# Designing a minibinder for ribosomal RNA large subunit methyltransferase H

The target is bacterial ribosomal RNA large subunit methyltransferase H.

Target sequence: MKLTLLQIGKTKDKWLLEGISEYRKRISAFAKFDIIELPDESIKHSGNAESVKAKEASTILKYIKPEDYVILLDEQGEQKNSLEFADFLISLSERKNVVFITGGVFGVDKSIRQRANSILSLSKFTFTHRLVRLILCEQIYRALTIINNRNYHK

Starting binder: GSEAVERLRRFIESVDIEPPGATLEVFRVFLELVEEEGMSEEEREELLERFEAFGERFEAAQEERERRQ

Structure prediction before any mutation:
Amino acid sequence: MKLTLLQIGKTKDKWLLEGISEYRKRISAFAKFDIIELPDESIKHSGNAESVKAKEASTILKYIKPEDYVILLDEQGEQKNSLEFADFLISLSERKNVVFITGGVFGVDKSIRQRANSILSLSKFTFTHRLVRLILCEQIYRALTIINNRNYHK
Amino acid sequence: GSEAVERLRRFIESVDIEPPGATLEVFRVFLELVEEEGMSEEEREELLERFEAFGERFEAAQEERERRQ
């Protein structure tokens, strides 16, 4: 199984990068996990939020293949606890690539919502866009350890 | 409640900030506390502020350590 995080914008906080890097290292014991930082779009160049979202969506859609299973992270998405998330990832084990998307400052264009195979929420609570990336990495690691523990004890 | 905020504060004070991985130790405790049943939005915001403040202190300590080497 290959997991990819497509994120709009760059993580600049060094302490967040340190945490994300550590979880990538831990995840690598169980799965291939890539993080792709896509350029965010300036409102100065695009004029409004909808134009920004449309340009960001165009960039995202260039990276996504028709066969990819796309998971959009959105605060209004379906919430899953760690066991439910592990079960969800197991259900995707036949997929060659599972792609998580975190949007930019204004969220995502409707075309991304239409493309997504699933829309998930990481928590009942709103976190900053920067912290969501670290939380996602931790949730992936937690789910993979649950999956690995089940396999080990079979 | 305010007990969760105090627990995070005490944990942060107990953590050795020098070794790599200190941020993850604090992050794990932060997640456990913020996920507790009955936690108010105000309490979550304070937990978040304390976690972010720790992250900034950790970053500063790592930069200082690198300068000494």

All structures and binding outcomes here are computational predictions, and none has been measured.

## Around target W15 and Y23

Binder G55, in helix 3, only grazes target W15. What does G55E do?

Prediction: The mutant ranks worse, so the starting design remains the incumbent, the best so far. E55 packs against and hydrogen-bonds to target W15 and forms a salt bridge with R130, but sits near the like-charged D13. Binder F27 also loses target Y23 and E138, so repulsion and disturbed packing may outweigh the gains.

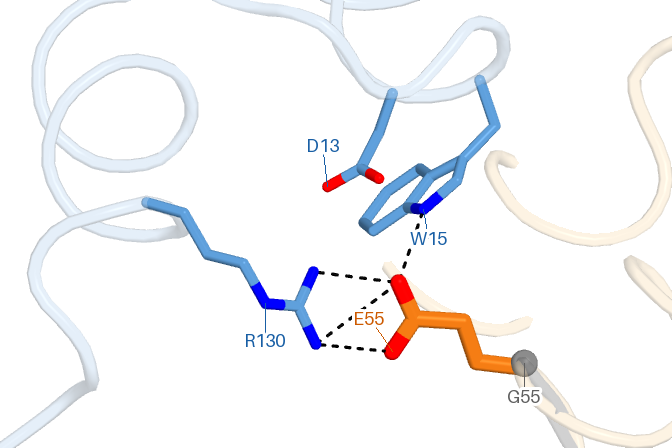
G55E near target D13, W15 and R130, with the old side chain gray, the new one orange and target residues blue. Throughout, dashed lines are the polar contacts of just the one model drawn; only those that persist from model to model count as bonds in the text.

Binder F27, in helix 2, packs against target Y23, L134, I135 and E138. How does F27L compare?

Prediction: The modelled interface improves greatly, and this mutant becomes the incumbent. L27 keeps all those partners except I135, while binder T23 gains hydrogen bonds to target E18 and the W15 backbone. The smaller hydrophobic side chain probably lets the helix settle more comfortably.

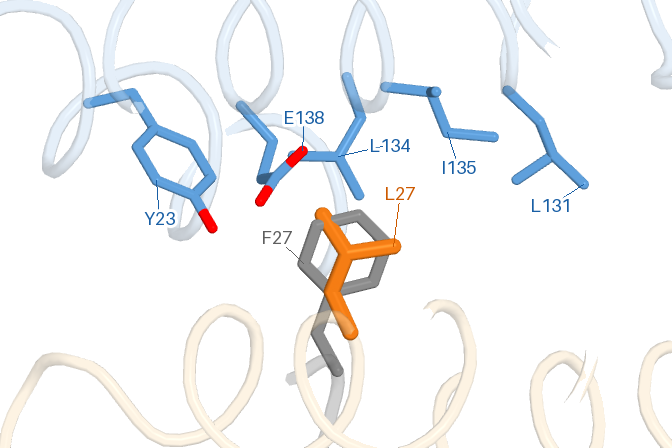
F27L among target Y23, L131, L134, I135 and E138.

Binder P20 lies in a loop, brushing target E18 and E22. Does P20A matter?

Prediction: The swap is predicted to be tolerated, with no real gain, and is not kept. A20 brushes only target E18, suggesting that the proline ring adds little at this edge.

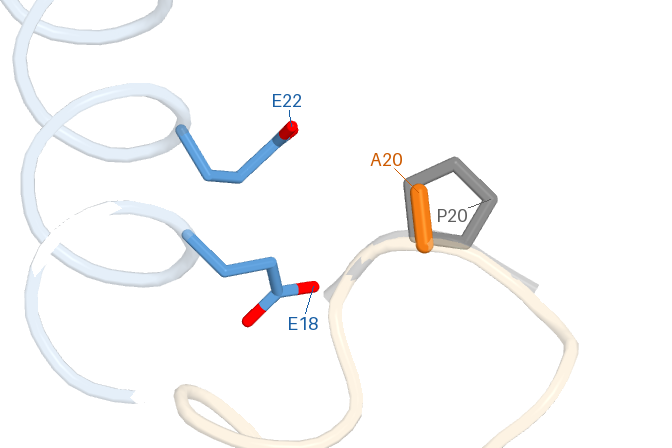
P20A beside target E18 and E22.

Binder F54, in helix 3, rests against target W15. What follows from F54I?

Prediction: Binding is predicted to be severely impaired. I54 has no lasting target contact, and binder G21 and T23 lose backbone hydrogen bonds with target E18 and W15. Isoleucine is hydrophobic too, but probably lacks the reach and flat face needed to meet the tryptophan.

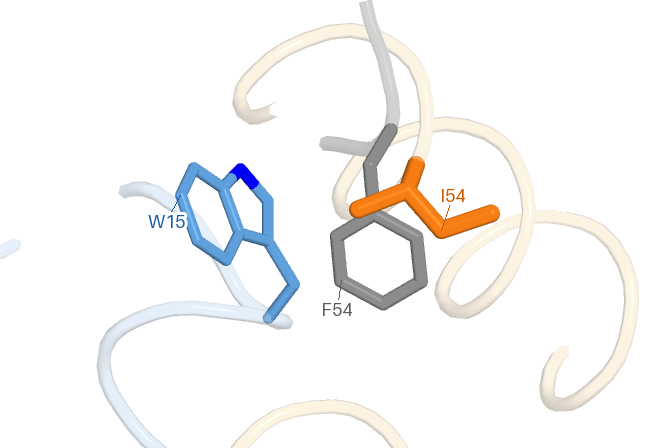
F54I next to target W15.

Binder L27 contacts target Y23, L134 and E138. How does its isomer fare in L27I?

Prediction: It ranks far worse. I27 keeps target Y23 and L134 but loses E138, and the same backbone hydrogen bonds from binder G21 and T23 disappear. Isoleucine branches closer to the backbone than leucine, so shape appears to matter as much as size here.

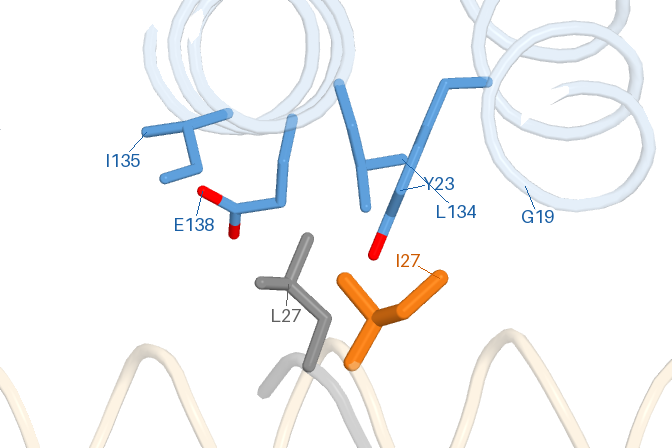
L27I among target G19, Y23, L134, I135 and E138.

Binder A22, in helix 2, skims target E18, while F51, in helix 3, packs against target W15 and L131. What happens with A22Y+F51Y?

Prediction: The mutant ranks far worse, and its placement on the target is too uncertain to read contacts from. A bulky ring at 22 could crowd the interface, or a hydroxyl at 51 could be unwelcome among hydrophobic neighbours, but the effects cannot be separated.

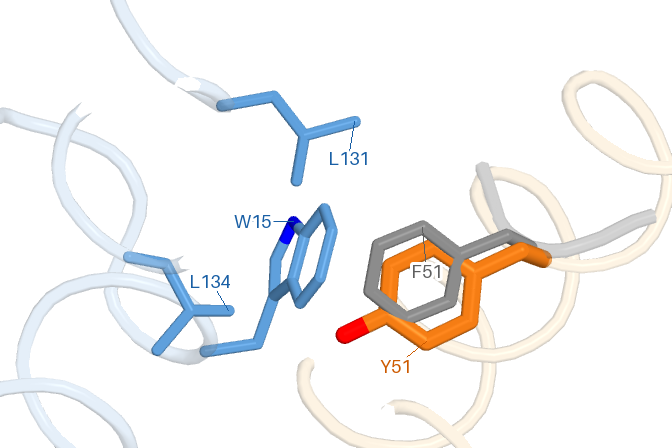
F51Y with target W15, L131 and L134.

Binder G55 still makes only glancing contact with target W15. What about the uncharged swap G55N?

Prediction: The modelled interface deteriorates sharply. N55 packs against target W15, but binder T23 loses its packing and hydrogen bond there. Since both glutamate and asparagine do poorly, limited room is a likelier explanation than charge alone.

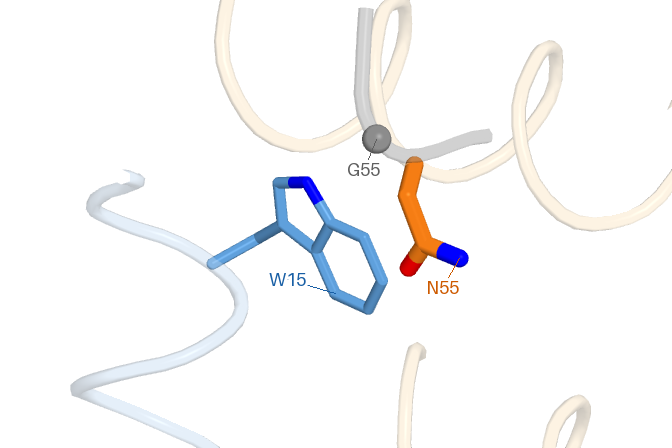
G55N beside target W15.

## Along the face of binder helix 2

Binder L24 lies against target G19, E22, Y23 and R26. What is the effect of L24F?

Prediction: The ranking is essentially unchanged, and the incumbent stays. F24 keeps target E22, Y23 and R26 while losing G19. This patch seems to accept either nonpolar side chain.

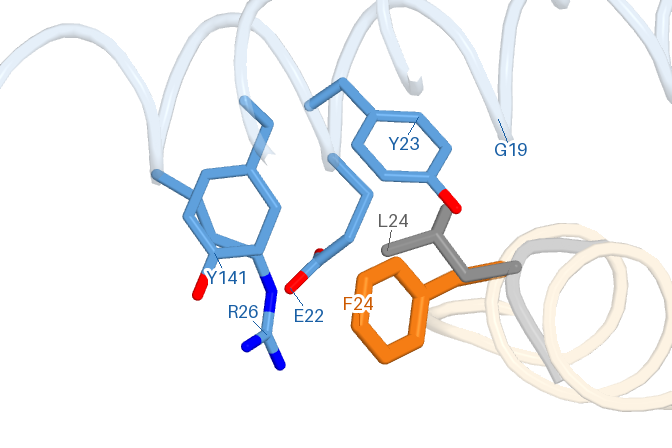
L24F with target G19, E22, Y23, R26 and Y141.

In helix 2, binder L31 packs against target E138, and E35 has no persistent partner. How does L31K+E35D perform?

Prediction: The pair is predicted to impair binding. K31 packs against target I135 and forms no salt bridge with E138, while D35 remains unengaged. A charge beside a hydrophobic residue may be costly, as may aspartate's weaker helix preference; neither swap is tested alone.

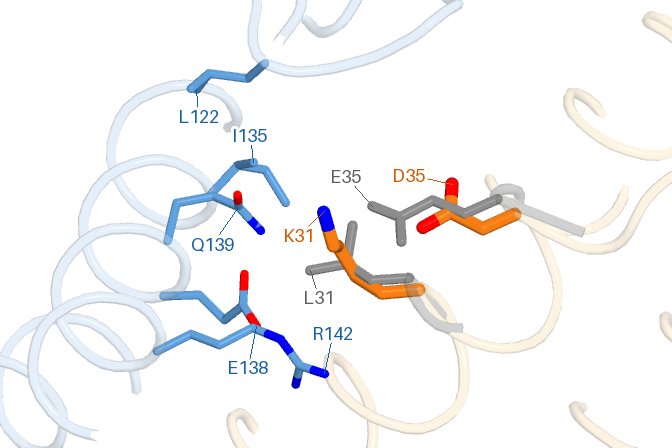
L31K+E35D near target L122, I135, E138, Q139 and R142.

## Across both binder helices

Binder R28, in helix 2, has no stable target contact, and E52, in helix 3, just reaches target W15. What comes of R28S+E52F?

Prediction: This mutant ranks worse. F52 packs against target W15 and L131, and S28 grazes R142, but binder G21 and T23 lose backbone hydrogen bonds. The added ring may disturb the neighbouring fit, though the serine could also contribute.

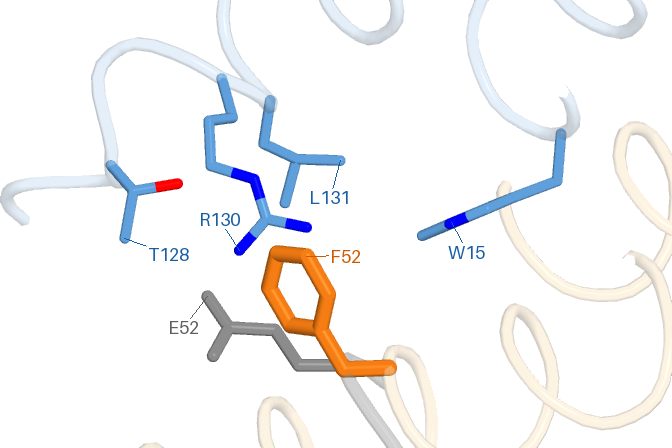
E52F near target W15, T128, R130 and L131.

Binder V34, in helix 2, touches target F125, and E66, in helix 3, forms a salt bridge with target K14. Where does V34E+E66T rank?

Prediction: It ranks far worse, with no reliable bound arrangement. Putting a charge against an aromatic ring and removing a salt bridge are both plausible costs, and either could be responsible.

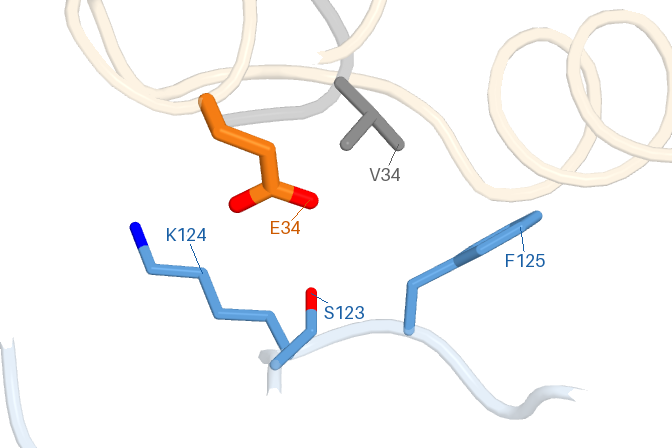
V34E overlaid near target S123, K124 and F125.

In helix 3, binder E45 makes no regular target contact, while E59 packs against target K14 and W15 and hydrogen-bonds to their backbone. What does E45Q+E59F do?

Prediction: The combination is predicted to be damaging. Q45 stays out of contact, and F59 packs against target K14, W15 and E18 but cannot make the glutamate's hydrogen bonds. Binder G21 and T23 lose backbone hydrogen bonds too. The ring may fit poorly, although its effect is not isolated.

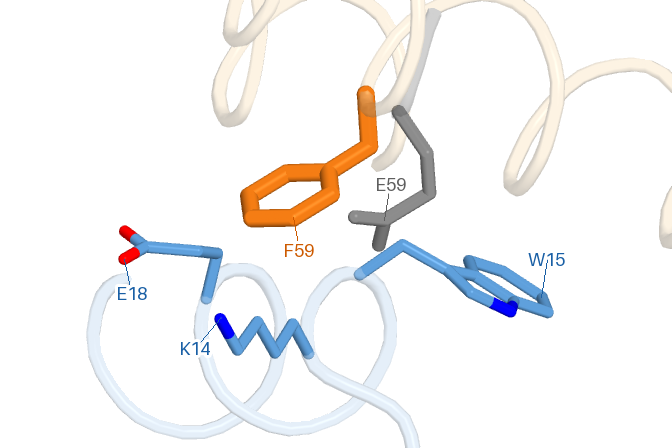
E59F overlaid with target K14, W15 and E18.

Binder T23, in helix 2, packs against target W15 and G19 and hydrogen-bonds to E18 and the W15 backbone. Binder E59 retains its packing and hydrogen bonds at target K14 and W15. How does T23L+E59I fare?

Prediction: The pair is predicted to be advantageous and joins F27L in the new incumbent. The binder shifts, with L23 against target W15 and I59 against K14, W15 and E18. Binder E52 and E56 also gain contact with W15, although E56 comes near the like-charged target D13. Enclosing the tryptophan may more than repay the lost hydrogen bonds, but neither swap can take the credit alone.

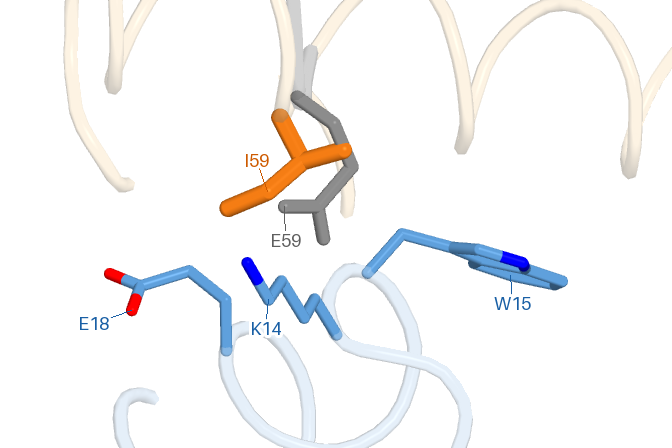
E59I overlaid with target K14, W15 and E18.

Binder L24 now contacts target E22, Y23 and R26. Binder E56, in helix 3, packs against and hydrogen-bonds to target W15, close to D13. What results from L24W+E56F?

Prediction: The modelled interface deteriorates greatly. W24 keeps target Y23 and reaches Y141 but loses E22 and R26. F56 removes the like-charge pairing along with the hydrogen bond, while still touching W15. An oversized ring at 24, the missing bond, or both could account for the decline.

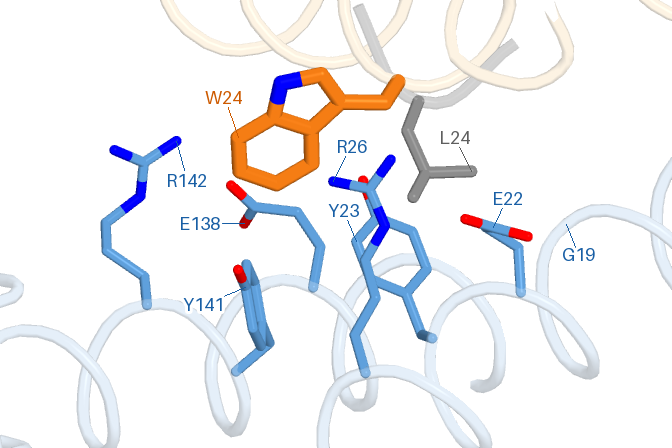
L24W with target G19, E22, Y23, R26, E138, Y141 and R142.

## The target's F125 loop and nearby helices

Binder R44, in helix 3, leans on target F125. Does R44K change anything?

Prediction: The mutant ranks about level with the incumbent and is not adopted. K44 also packs against target F125, joined by binder L48. Either long, positively charged side chain seems able to lie against the ring.

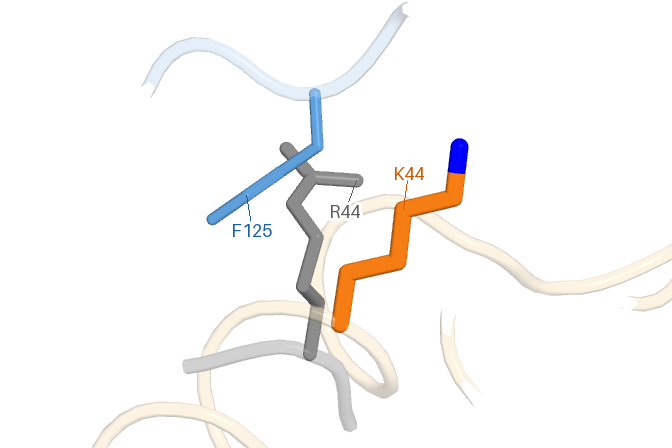
R44K beside target F125.

In the current incumbent, binder G55 again lies at the fringe of target W15. What is expected of G55D?

Prediction: The swap is predicted to be highly damaging. D55 forms a salt bridge with target R130, but the binder shifts: L27 loses target Y23 and E138, and L24 loses R26. As with glutamate and asparagine, fitting a side chain here appears to cost contacts on helix 2.

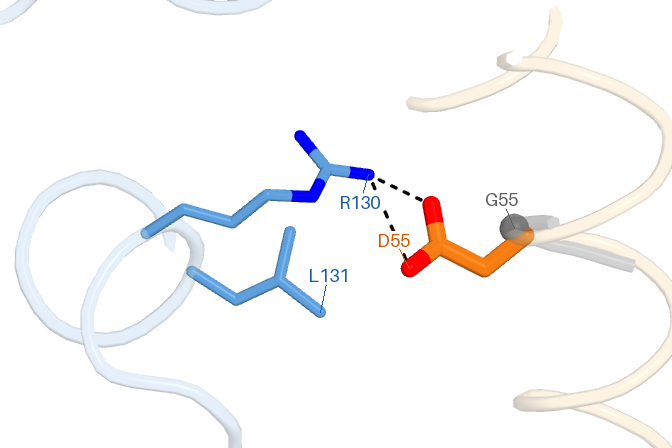
G55D overlaid near target R130 and L131.

Binder L24 packs against target E22, Y23 and R26. How does L24Y compare?

Prediction: It ranks far worse. Y24 keeps target Y23 and R26 but exchanges E22 for Y141, an exchange also seen with tryptophan. Phenylalanine, tolerated in the earlier incumbent, kept E22, so the extra length or polarity may turn the ring away from its best position.

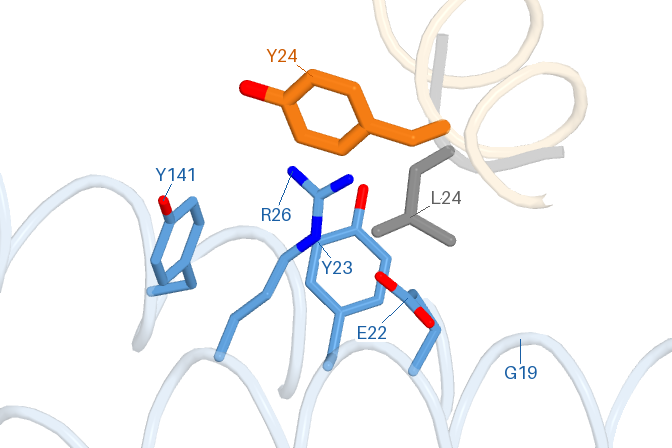
L24Y with target G19, E22, Y23, R26 and Y141.

Binder F30, in helix 2, packs against target F127. What happens with F30M?

Prediction: The ranking hardly moves, and the incumbent is retained. M30 has no consistent target contact, while binder P20 gains target E22 and L24 regains G19. The aromatic contact may be dispensable, or these gains may offset its loss.

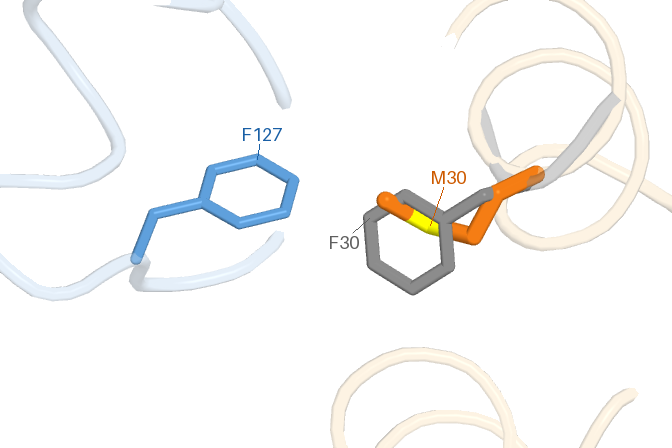
F30M beside target F127.

## What this target wants from a binder

The best design overall carries T23L+F27L+E59I. It ranks far better than the start, and its interface is modelled with confidence.

Final binder: GSEAVERLRRFIESVDIEPPGALLEVLRVFLELVEEEGMSEEEREELLERFEAFGERFIAAQEERERRQ

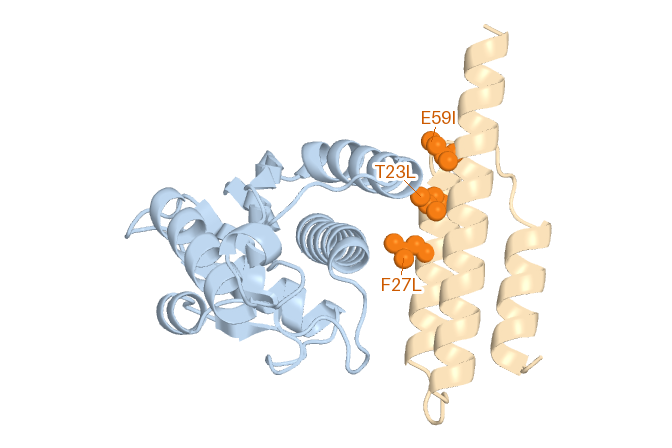
The final complex, with the target pale blue, the binder pale orange and side chains that differ from the start as orange spheres.

The predictions favor close, mostly hydrophobic packing around target W15. Binder L23, F51 and I59 provide it, with E52 and E56 alongside and a hydrogen bond from E56. Leucine at 23 and isoleucine at 59 are supported only as a pair. Phenylalanine is strongly preferred to isoleucine at binder position 54, and glycine at 55 outranks all three polar replacements.

Against target Y23, L134 and E138, the predictions favor leucine at binder position 27 over both phenylalanine and isoleucine. Position 24, facing target E22, Y23 and R26, accepts leucine or phenylalanine. Binder L31 covers target I135 and E138, and V34 meets target F127; both are best left nonpolar, though that evidence comes from double swaps. Binder positions 20, 30 and 44 tolerate the replacements tried.

The predictions argue against polar side chains at binder position 55, isoleucine at 27 or 54, and tyrosine or probably tryptophan at 24. They also caution against judging a swap by its own new contacts, since a salt bridge to target R130 or extra packing on W15 can come with a poorer fit elsewhere.